# Side-chain changes in a minibinder against a ferritin-like protein

The target was a ferritin-like diiron domain-containing protein from Nitrososphaerota.

Target sequence: MGKMGKEIAGSGVEGTIEMLKTAYAGELSAFHYFWYVSQNIEGLGVLEQKFFEERADEELGHAKKVSVRLMQLGTNAKDDPSLWEQESGLGKLQPSRYLTLRSALEKALEFERSVIKLYNDLANNVKDKDHGSYHLALDLLDAELEDEQTIEDILAKLEIH

Starting binder sequence: SRREREAREIDRFLERLLRSLIRYLRATGGGGEDEDWLIPLIFHLAAKLRRSRRRRRRRRRRQ

The predicted pose of the binder on its target:
């Protein structure tokens, strides 16, 4: 499983695998968090609910991409919900129903910034060595930077209104 | 095609994840705090998988 992926990654493959495992747990924790918020936080309007549902779907897609890369490196991703909370920075997976929209967005921003750092670190770690992981890291980094900007814009609008 | 391969990869991922979460729930005995959030998540993922499979069938019929 993953013979050429491992050979291309070389001696740094264990570090790459650990970063991808951290990303996988974080992405699944974020997926659940965003989905839970969309379904359970009182006072969300239809547009706000759709925003969190869309965020959830995107993070699940990110988790899938990371899982595929782990398999290409000869490793199976761990589907262990007990690890998701500690890897994401989002706190408890089932936030209070009274969590405000602002607080939910602030936690989401913390997540985005943590994975931006992780994917940037991954890209630097594999640059000129493992082009497969490099391409994935840049792809996900671009997506998370866009998500950070979107959340920041929403938070700024909340300050005015 | 590339789109068909990607759709199959998504379905395999959802199937694996769903099986792992069910296994985790059974291993914890189904009680406690994990059950309150894990069961609704399993239903949500099952629904996503059903929708993904329906989209693949429609795409094949058009081709």
């Amino acid at each position: 499983m993953g013979k050429m992926g491992k050979e291309i990654a070389g001696s740094g493959v264990e570090g790459t695998i650990e970063m991808l495992k951290t990303a996988y747990a974080g992405e699944l924790s974020a997926f659940h968090y965003f989905w839970y918020v969309s379904q359970n936080i009182e006072g969300l309007g239809v547009l706000e609910q759709k925003f969190f549902e869309e965020r959830a779907d995107e993070e699940l897609g990110h988790a899938k991409k990371v899982s595929v890369r782990l398999m290409q490196l000869g490793t199976n991703a761990k589907d262990d919900p007990s690890l998701w909370e500690q890897e994401s920075g989002l706190g408890k997976l089932q936030p209070s129903r009274y969590l405000t929209l602002r607080s939910a967005l602030e936690k989401a921003l913390e997540f985005e910034r943590s994975v931006i750092k992780l994917y940037n670190d991954l890209a630097n770690n594999v640059k000129d060595k493992d082009h497969g992981s490099y391409h994935l890291a840049l792809d996900l980094l671009d997506a998370e930077l866009e998500d950070e900007q979107t959340i920041e814009d929403i938070l700024a609008k909340l300050e005015i209104h | 095609s590339r789109r068909e391969r990607e759709a199959r990869e998504i379905d395999r991922f959802l199937e694996r994840l769903l099986r792992s979460l069910i296994r985790y729930l059974r291993a914890t005995g189904g009680g406690g705090e994990d059950e309150d959030w894990l069961i609704p998540l399993i239903f949500h993922l099952a629904a996503k998988l059903r929708r993904s499979r329906r989209r693949r069938r429609r795409r094949r019929r058009r081709q």

Every structure described here, and every rise, fall or tie in affinity, was a computational estimate rather than a measurement.

## 1. Leu17→Val

For the binder carrying Leu17→Val, predicted association with the target was disfavored relative to the current lead, at this point the starting design. Leu17, in the binder's first helix, had rested against target Leu28 and Asp79. Valine lost the Leu28 contact and only grazed target Tyr24 and Asp79. Although the binder's own Tyr24 gained a contact with target Ser82, the shorter side chain probably left a nonpolar space underfilled.

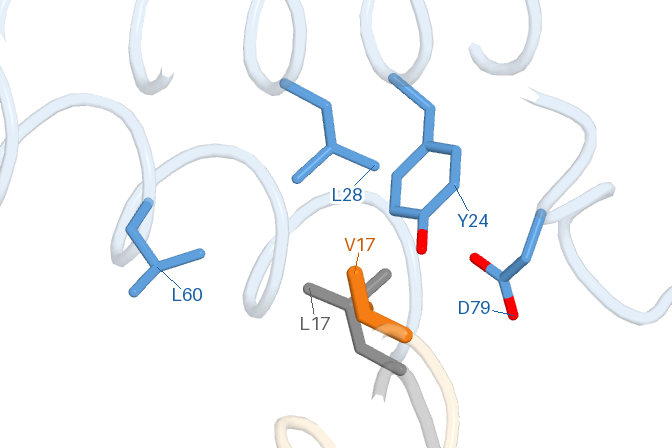
Leu17→Val near target Tyr24, Leu28, Leu60 and Asp79, with the old side chain in gray, the new one in orange and target residues in blue. The close-ups each come from a single predicted structure, whose polar contacts are dashed; a bond that most other predictions lack is treated as absent in the text.

## 2. Leu17→Glu

The Leu17→Glu mutant showed a large loss of predicted affinity. No reliable model of the complex emerged, so there were no new contacts to examine. Glutamate would have brought a negative charge up against nonpolar Leu28 and acidic Asp79 of the target, plausibly costing both hydrophobic contact and electrostatic compatibility.

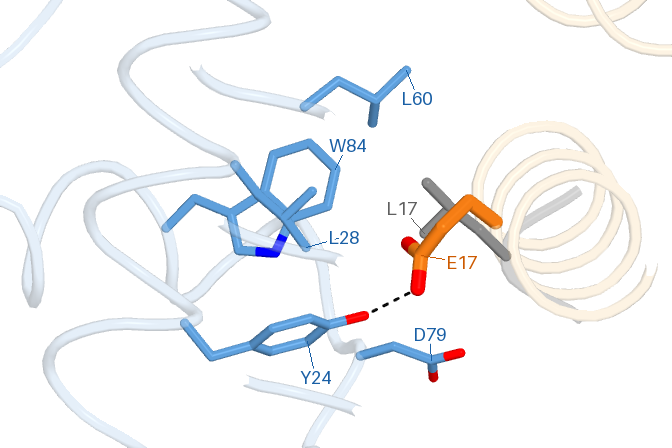
Leu17→Glu with target Tyr24, Leu28, Leu60, Asp79 and Trp84.

## 3. Leu17→Asn

Leu17→Asn was predicted to make a far poorer binder than the current lead, and again the binding arrangement was uncertain. Asparagine is neutral and close to leucine in shape, so charge alone could not account for the losses here. Together, the substitutions suggested that reaching target Leu28 called for a side chain both nonpolar and long enough. Leu17 was retained.

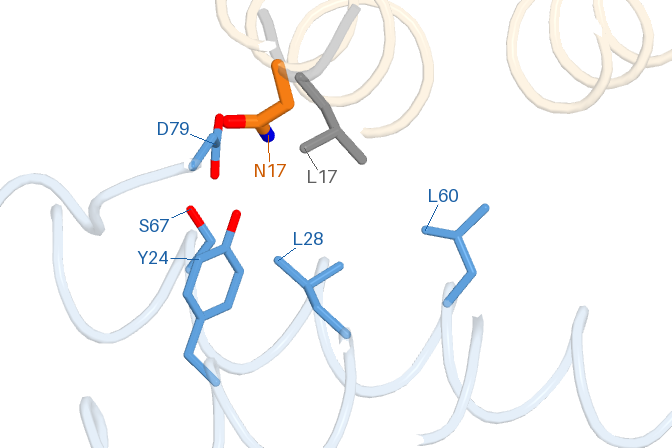
Leu17→Asn with target Tyr24, Leu28, Leu60, Ser67 and Asp79.

## 4. Glu9→Tyr

With Glu9→Tyr in the binder, predicted affinity fell below that of the current lead. Glu9, in the first helix, had formed a salt bridge with target Lys64, whereas tyrosine made only glancing contact with that lysine. The ring apparently offered too little packing to replace the charge pair, and Glu9 stayed.

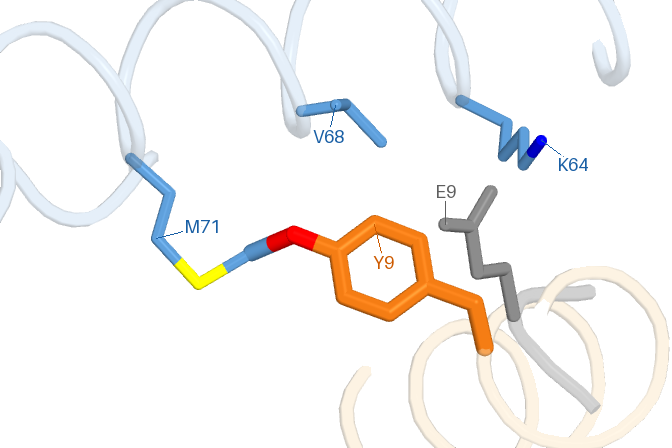
Glu9→Tyr with target Lys64, Val68 and Met71.

## 5. Phe13→Pro

For the binder carrying Phe13→Pro, association was predicted to be strongly disfavored relative to the current lead. Phe13 had lain against a broad patch formed by target Tyr24, Leu60, Ala63, Lys64 and Ser67. The mutant could not be placed on the target with confidence. Proline has little reach and lacks the backbone NH needed for helical hydrogen bonding, so it may have both vacated the patch and distorted the first helix. The change was discarded.

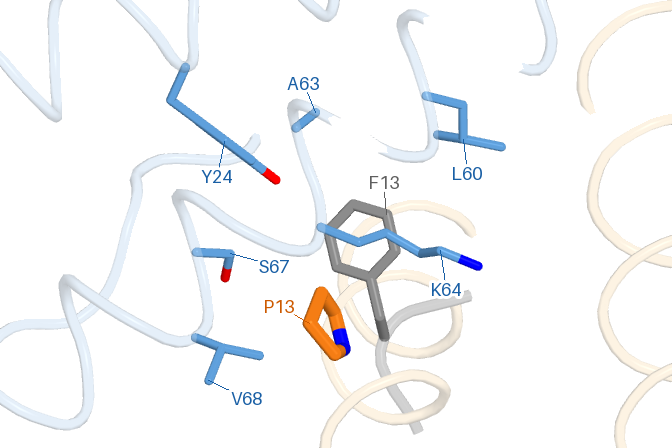
Phe13→Pro with target Tyr24, Leu60, Ala63, Lys64 and Ser67.

## 6. His44→Trp

The His44→Trp mutant showed a gain in predicted affinity and became the current lead. His44, in the binder's second helix, had contacted target Phe31 and Trp35 and hydrogen-bonded to the latter. Tryptophan kept both neighbors but gave up that bond. Elsewhere, binder Trp37 lost contact with target Trp84, and binder Leu41 with His32 and Trp84. The contacts alone therefore did not explain the gain, although the larger ring may have covered the aromatic surface more fully.

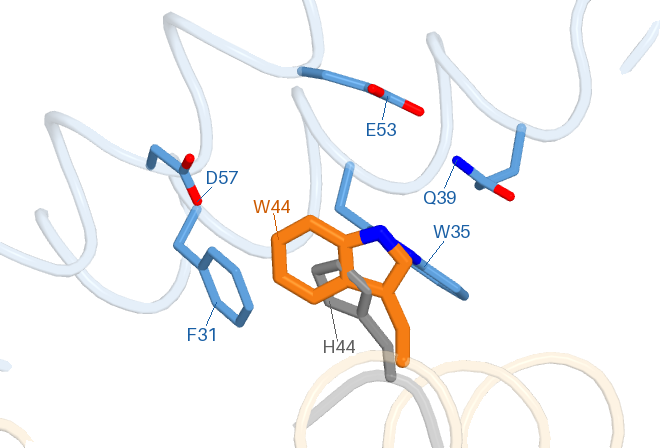
His44→Trp with target Phe31, Trp35, Gln39, Glu53 and Asp57.

## 7. Lys48→Ile

Lys48→Ile was expected to make a poorer binder than the current lead. Lys48, a turn further along the second helix, had formed a salt bridge with target Asp57 while lying against Leu60. Isoleucine merely brushed both. New contacts from binder Ile10 to target Lys64 and from binder Leu45 to target Leu60 did not compensate. Lysine, which was kept, probably suited this site because it combines a hydrocarbon stem with a positive tip.

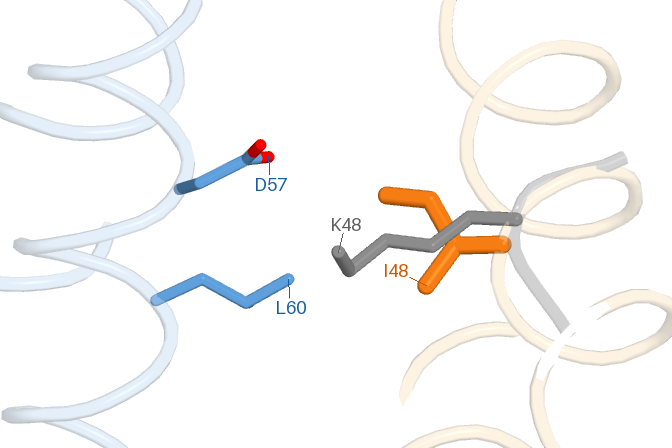
Lys48→Ile with target Asp57 and Leu60.

## 8. Glu33→Lys

With Glu33→Lys in the binder, predicted affinity roughly matched that of the current lead. Glu33 sat in the loop between the helices, just within reach of target Gln94, and lysine made no persistent contact with the target. The position seemed too peripheral for even a charge reversal to matter, and the change was not adopted.

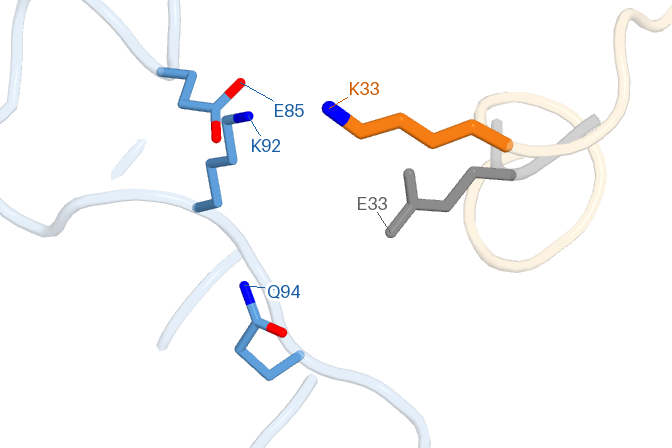
Glu33→Lys with target Glu85, Lys92 and Gln94.

## 9. Phe13→Glu

For the binder carrying Phe13→Glu, computed association was heavily disfavored relative to the current lead, and no dependable complex was obtained. Glutamate is comfortable in helices, so this result pointed to the side chain's own importance. Despite nearby target Lys64, a carboxylate was probably a poor replacement for a nonpolar group covering target Tyr24, Leu60 and Ala63. Phe13 remained.

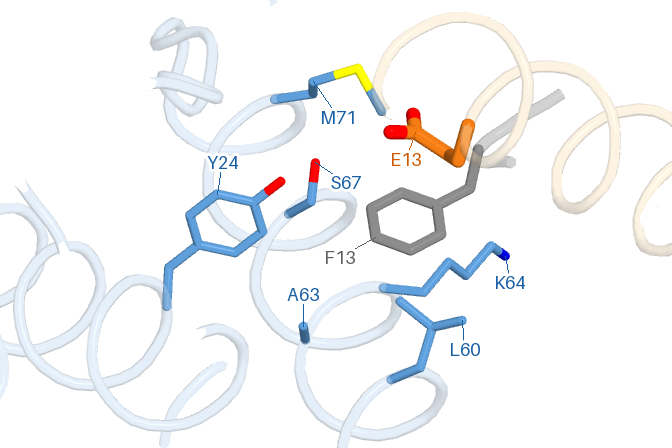
Phe13→Glu with target Tyr24, Leu60, Ala63, Lys64 and Ser67.

## 10. Ser20→Ala

The Ser20→Ala mutant gained predicted affinity and became the current lead, carrying Trp44 with it. Ser20, in the first helix, had touched and hydrogen-bonded to Asp79 in a target loop. Alanine kept the contact without the bond, while binder Trp37 gained a contact with target Trp35. The hydrogen bond may have been worth less than the cost of stripping water from the serine hydroxyl.

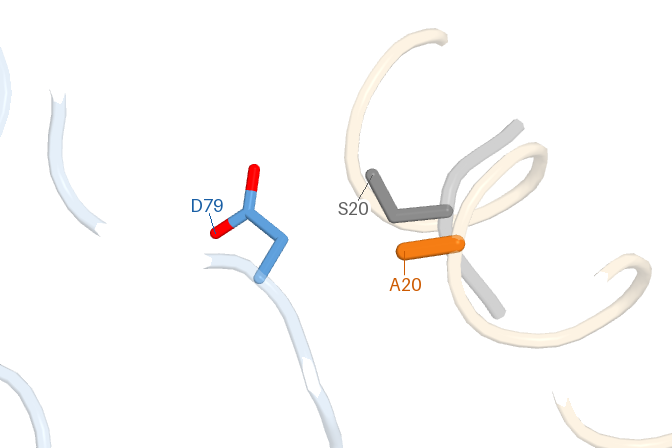
Ser20→Ala with target Asp79.

## 11. Ala20→Gly

Ala20→Gly was predicted to make a binder on par with the current lead. Glycine retained only a faint contact with target Asp79, but binder Leu17 settled against that residue and binder Trp37 against target Pro81. Since the methyl group proved dispensable, the earlier gain probably owed more to removing the hydroxyl than to alanine's packing or helix preference. Ala20 was kept.

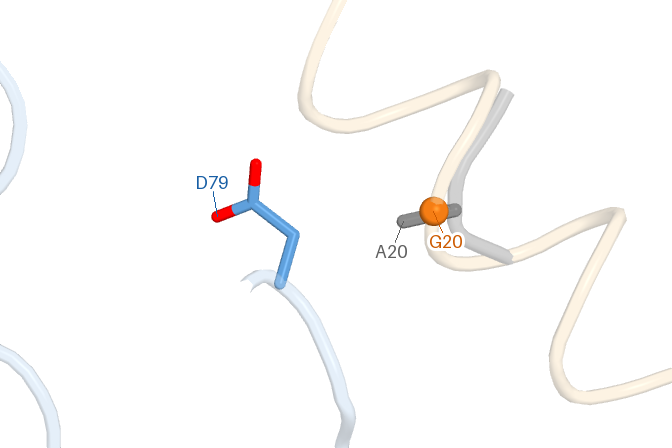
Ala20→Gly with target Asp79.

## 12. Ile10→Met

With Ile10→Met in the binder, predicted affinity increased, and this mutant became the current lead, retaining Ala20 and Trp44. Ile10, in the first helix, had scarcely reached target Lys64, whereas methionine lay firmly against it. The longer, flexible side chain could plausibly follow the lysine's hydrocarbon stem. Binder Trp44 also gained packing against target Glu53, so the benefit may not have been entirely local.

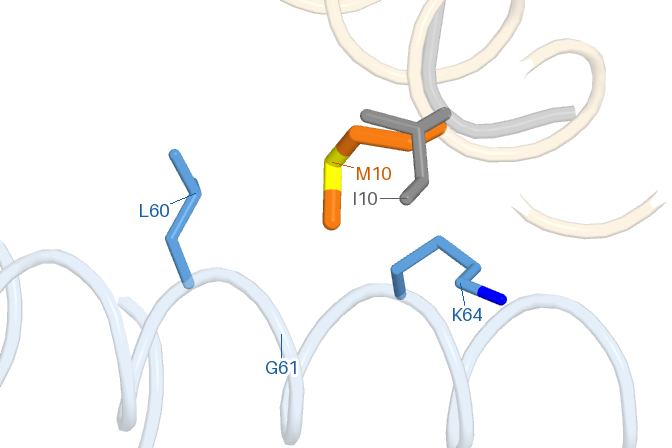
Ile10→Met with target Leu60, Gly61 and Lys64.

## 13. Ala46→Arg

For the binder carrying Ala46→Arg, predicted association was about as favorable as for the current lead. Neither residue at this position in the second helix made lasting contact with the target. The added length and charge presumably pointed away from the interface, and the change was not carried forward.

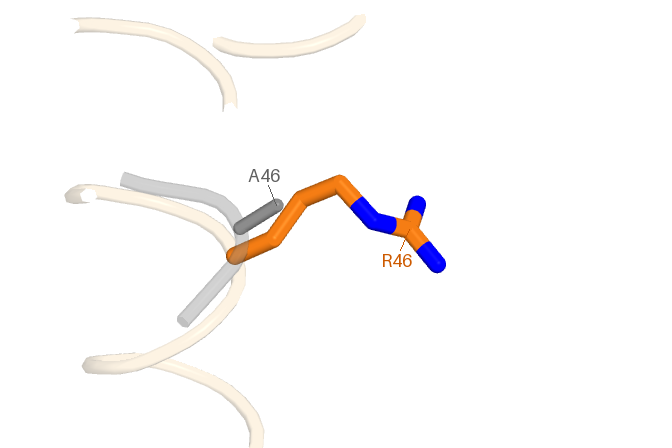
Ala46→Arg, with no target residue close enough to be drawn.

## 14. Trp44→Phe

The Trp44→Phe mutant lost predicted affinity. In the current lead, Trp44 lay against target Phe31, Trp35 and Glu53, and by now also hydrogen-bonded to Glu53. Phenylalanine preserved the aromatic contacts but lost those with the glutamate. Tryptophan had thus outperformed both histidine and phenylalanine, suggesting that the site favored a large ring, with the indole NH as a possible further advantage. Trp44 stayed.

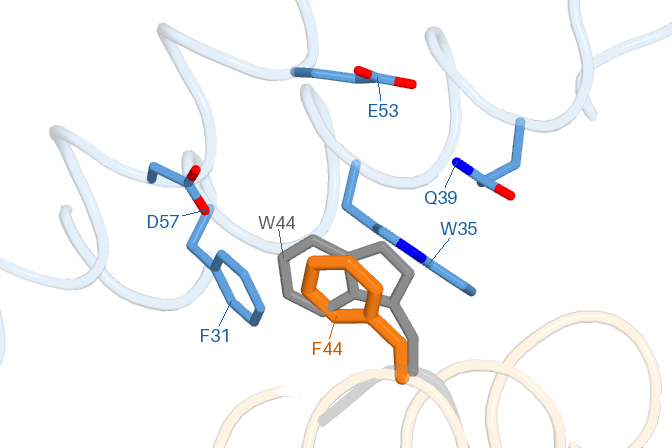
Trp44→Phe with target Phe31, Trp35, Gln39, Glu53 and Asp57.

## 15. Asp36→Lys

Asp36→Lys was expected to make a binder comparable to the current lead. Asp36, in the binder's loop, had lightly touched target Tyr36, and lysine found no stable partner. Binder Leu17 also lost its contact with target Leu28, without an evident penalty. Like position 33, this loop site seemed to contribute little, and the lead was unchanged.

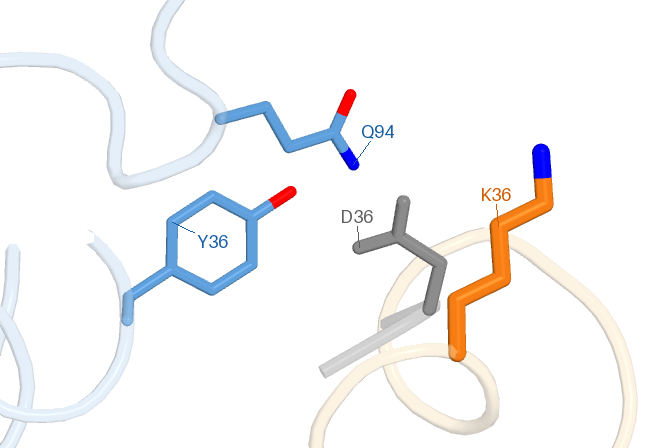
Asp36→Lys with target Tyr36 and Gln94.

## 16. Phe13→Met

With Phe13→Met in the binder, predicted affinity was about level with that of the current lead. Methionine kept the contacts with target Leu60, Ala63 and Lys64 but not those with Tyr24 and Ser67. Binder Met10 took up contact with target Leu60 as binder Leu14 lost it, and binder Trp44 no longer packed against target Glu53. Set beside proline and glutamate, methionine suggested that this site needed nonpolar bulk compatible with a helix, though not necessarily a ring. Phe13 was retained.

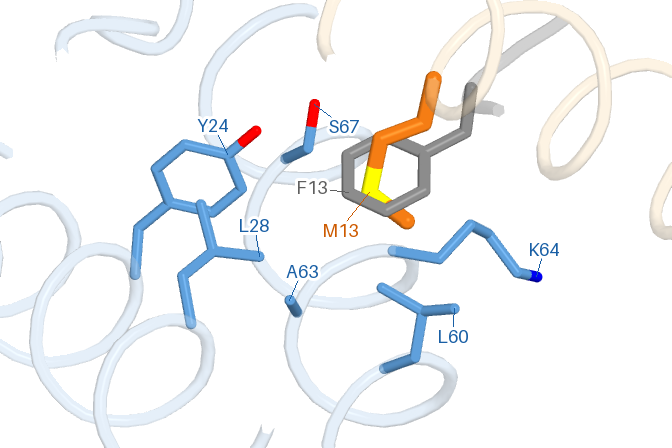
Phe13→Met with target Tyr24, Leu60, Ala63, Lys64 and Ser67.

## The final design

The best design overall combined His44→Trp, Ser20→Ala and Ile10→Met. Its complex was modelled with confidence, and its predicted binding was far better than that of the starting design.

Final binder sequence: SRREREAREMDRFLERLLRALIRYLRATGGGGEDEDWLIPLIFWLAAKLRRSRRRRRRRRRRQ

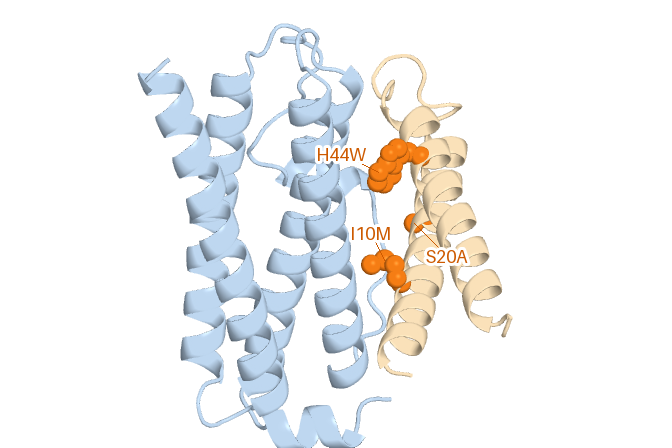
The final complex, with the target in pale blue, the binder in pale orange and the side chains that differ from the start as orange spheres.

## What the target wanted from a binder

The predictions favored nonpolar side chains with sufficient reach along the binder's first helix: phenylalanine or methionine at 13 against target Leu60, Ala63 and Lys64, leucine at 17 near target Leu28 and Trp84, and methionine at 10 against target Lys64. At 20, beside target Asp79, they favored a small residue without a hydroxyl. On the second helix, tryptophan was preferred at 44, spanning target Phe31, Trp35 and Glu53.

Salt bridges complemented this packing, from binder Glu9 to target Lys64 and from binder Lys48 to target Asp57. Binder Leu14, Arg16, Leu21, Tyr24, Trp37, Pro40, Leu41 and Leu45 also contacted the target in the final model, but their preferences were not tested.

The predictions weighed most heavily against glutamate or proline at 13 and against polar or acidic residues at 17. They also disfavored shortening Leu17, shrinking the ring at 44, and trading Glu9 or Lys48 for an uncharged residue. Positive charge added at 33, 36 or 46, where the binder made little or no contact with the target, brought no predicted advantage.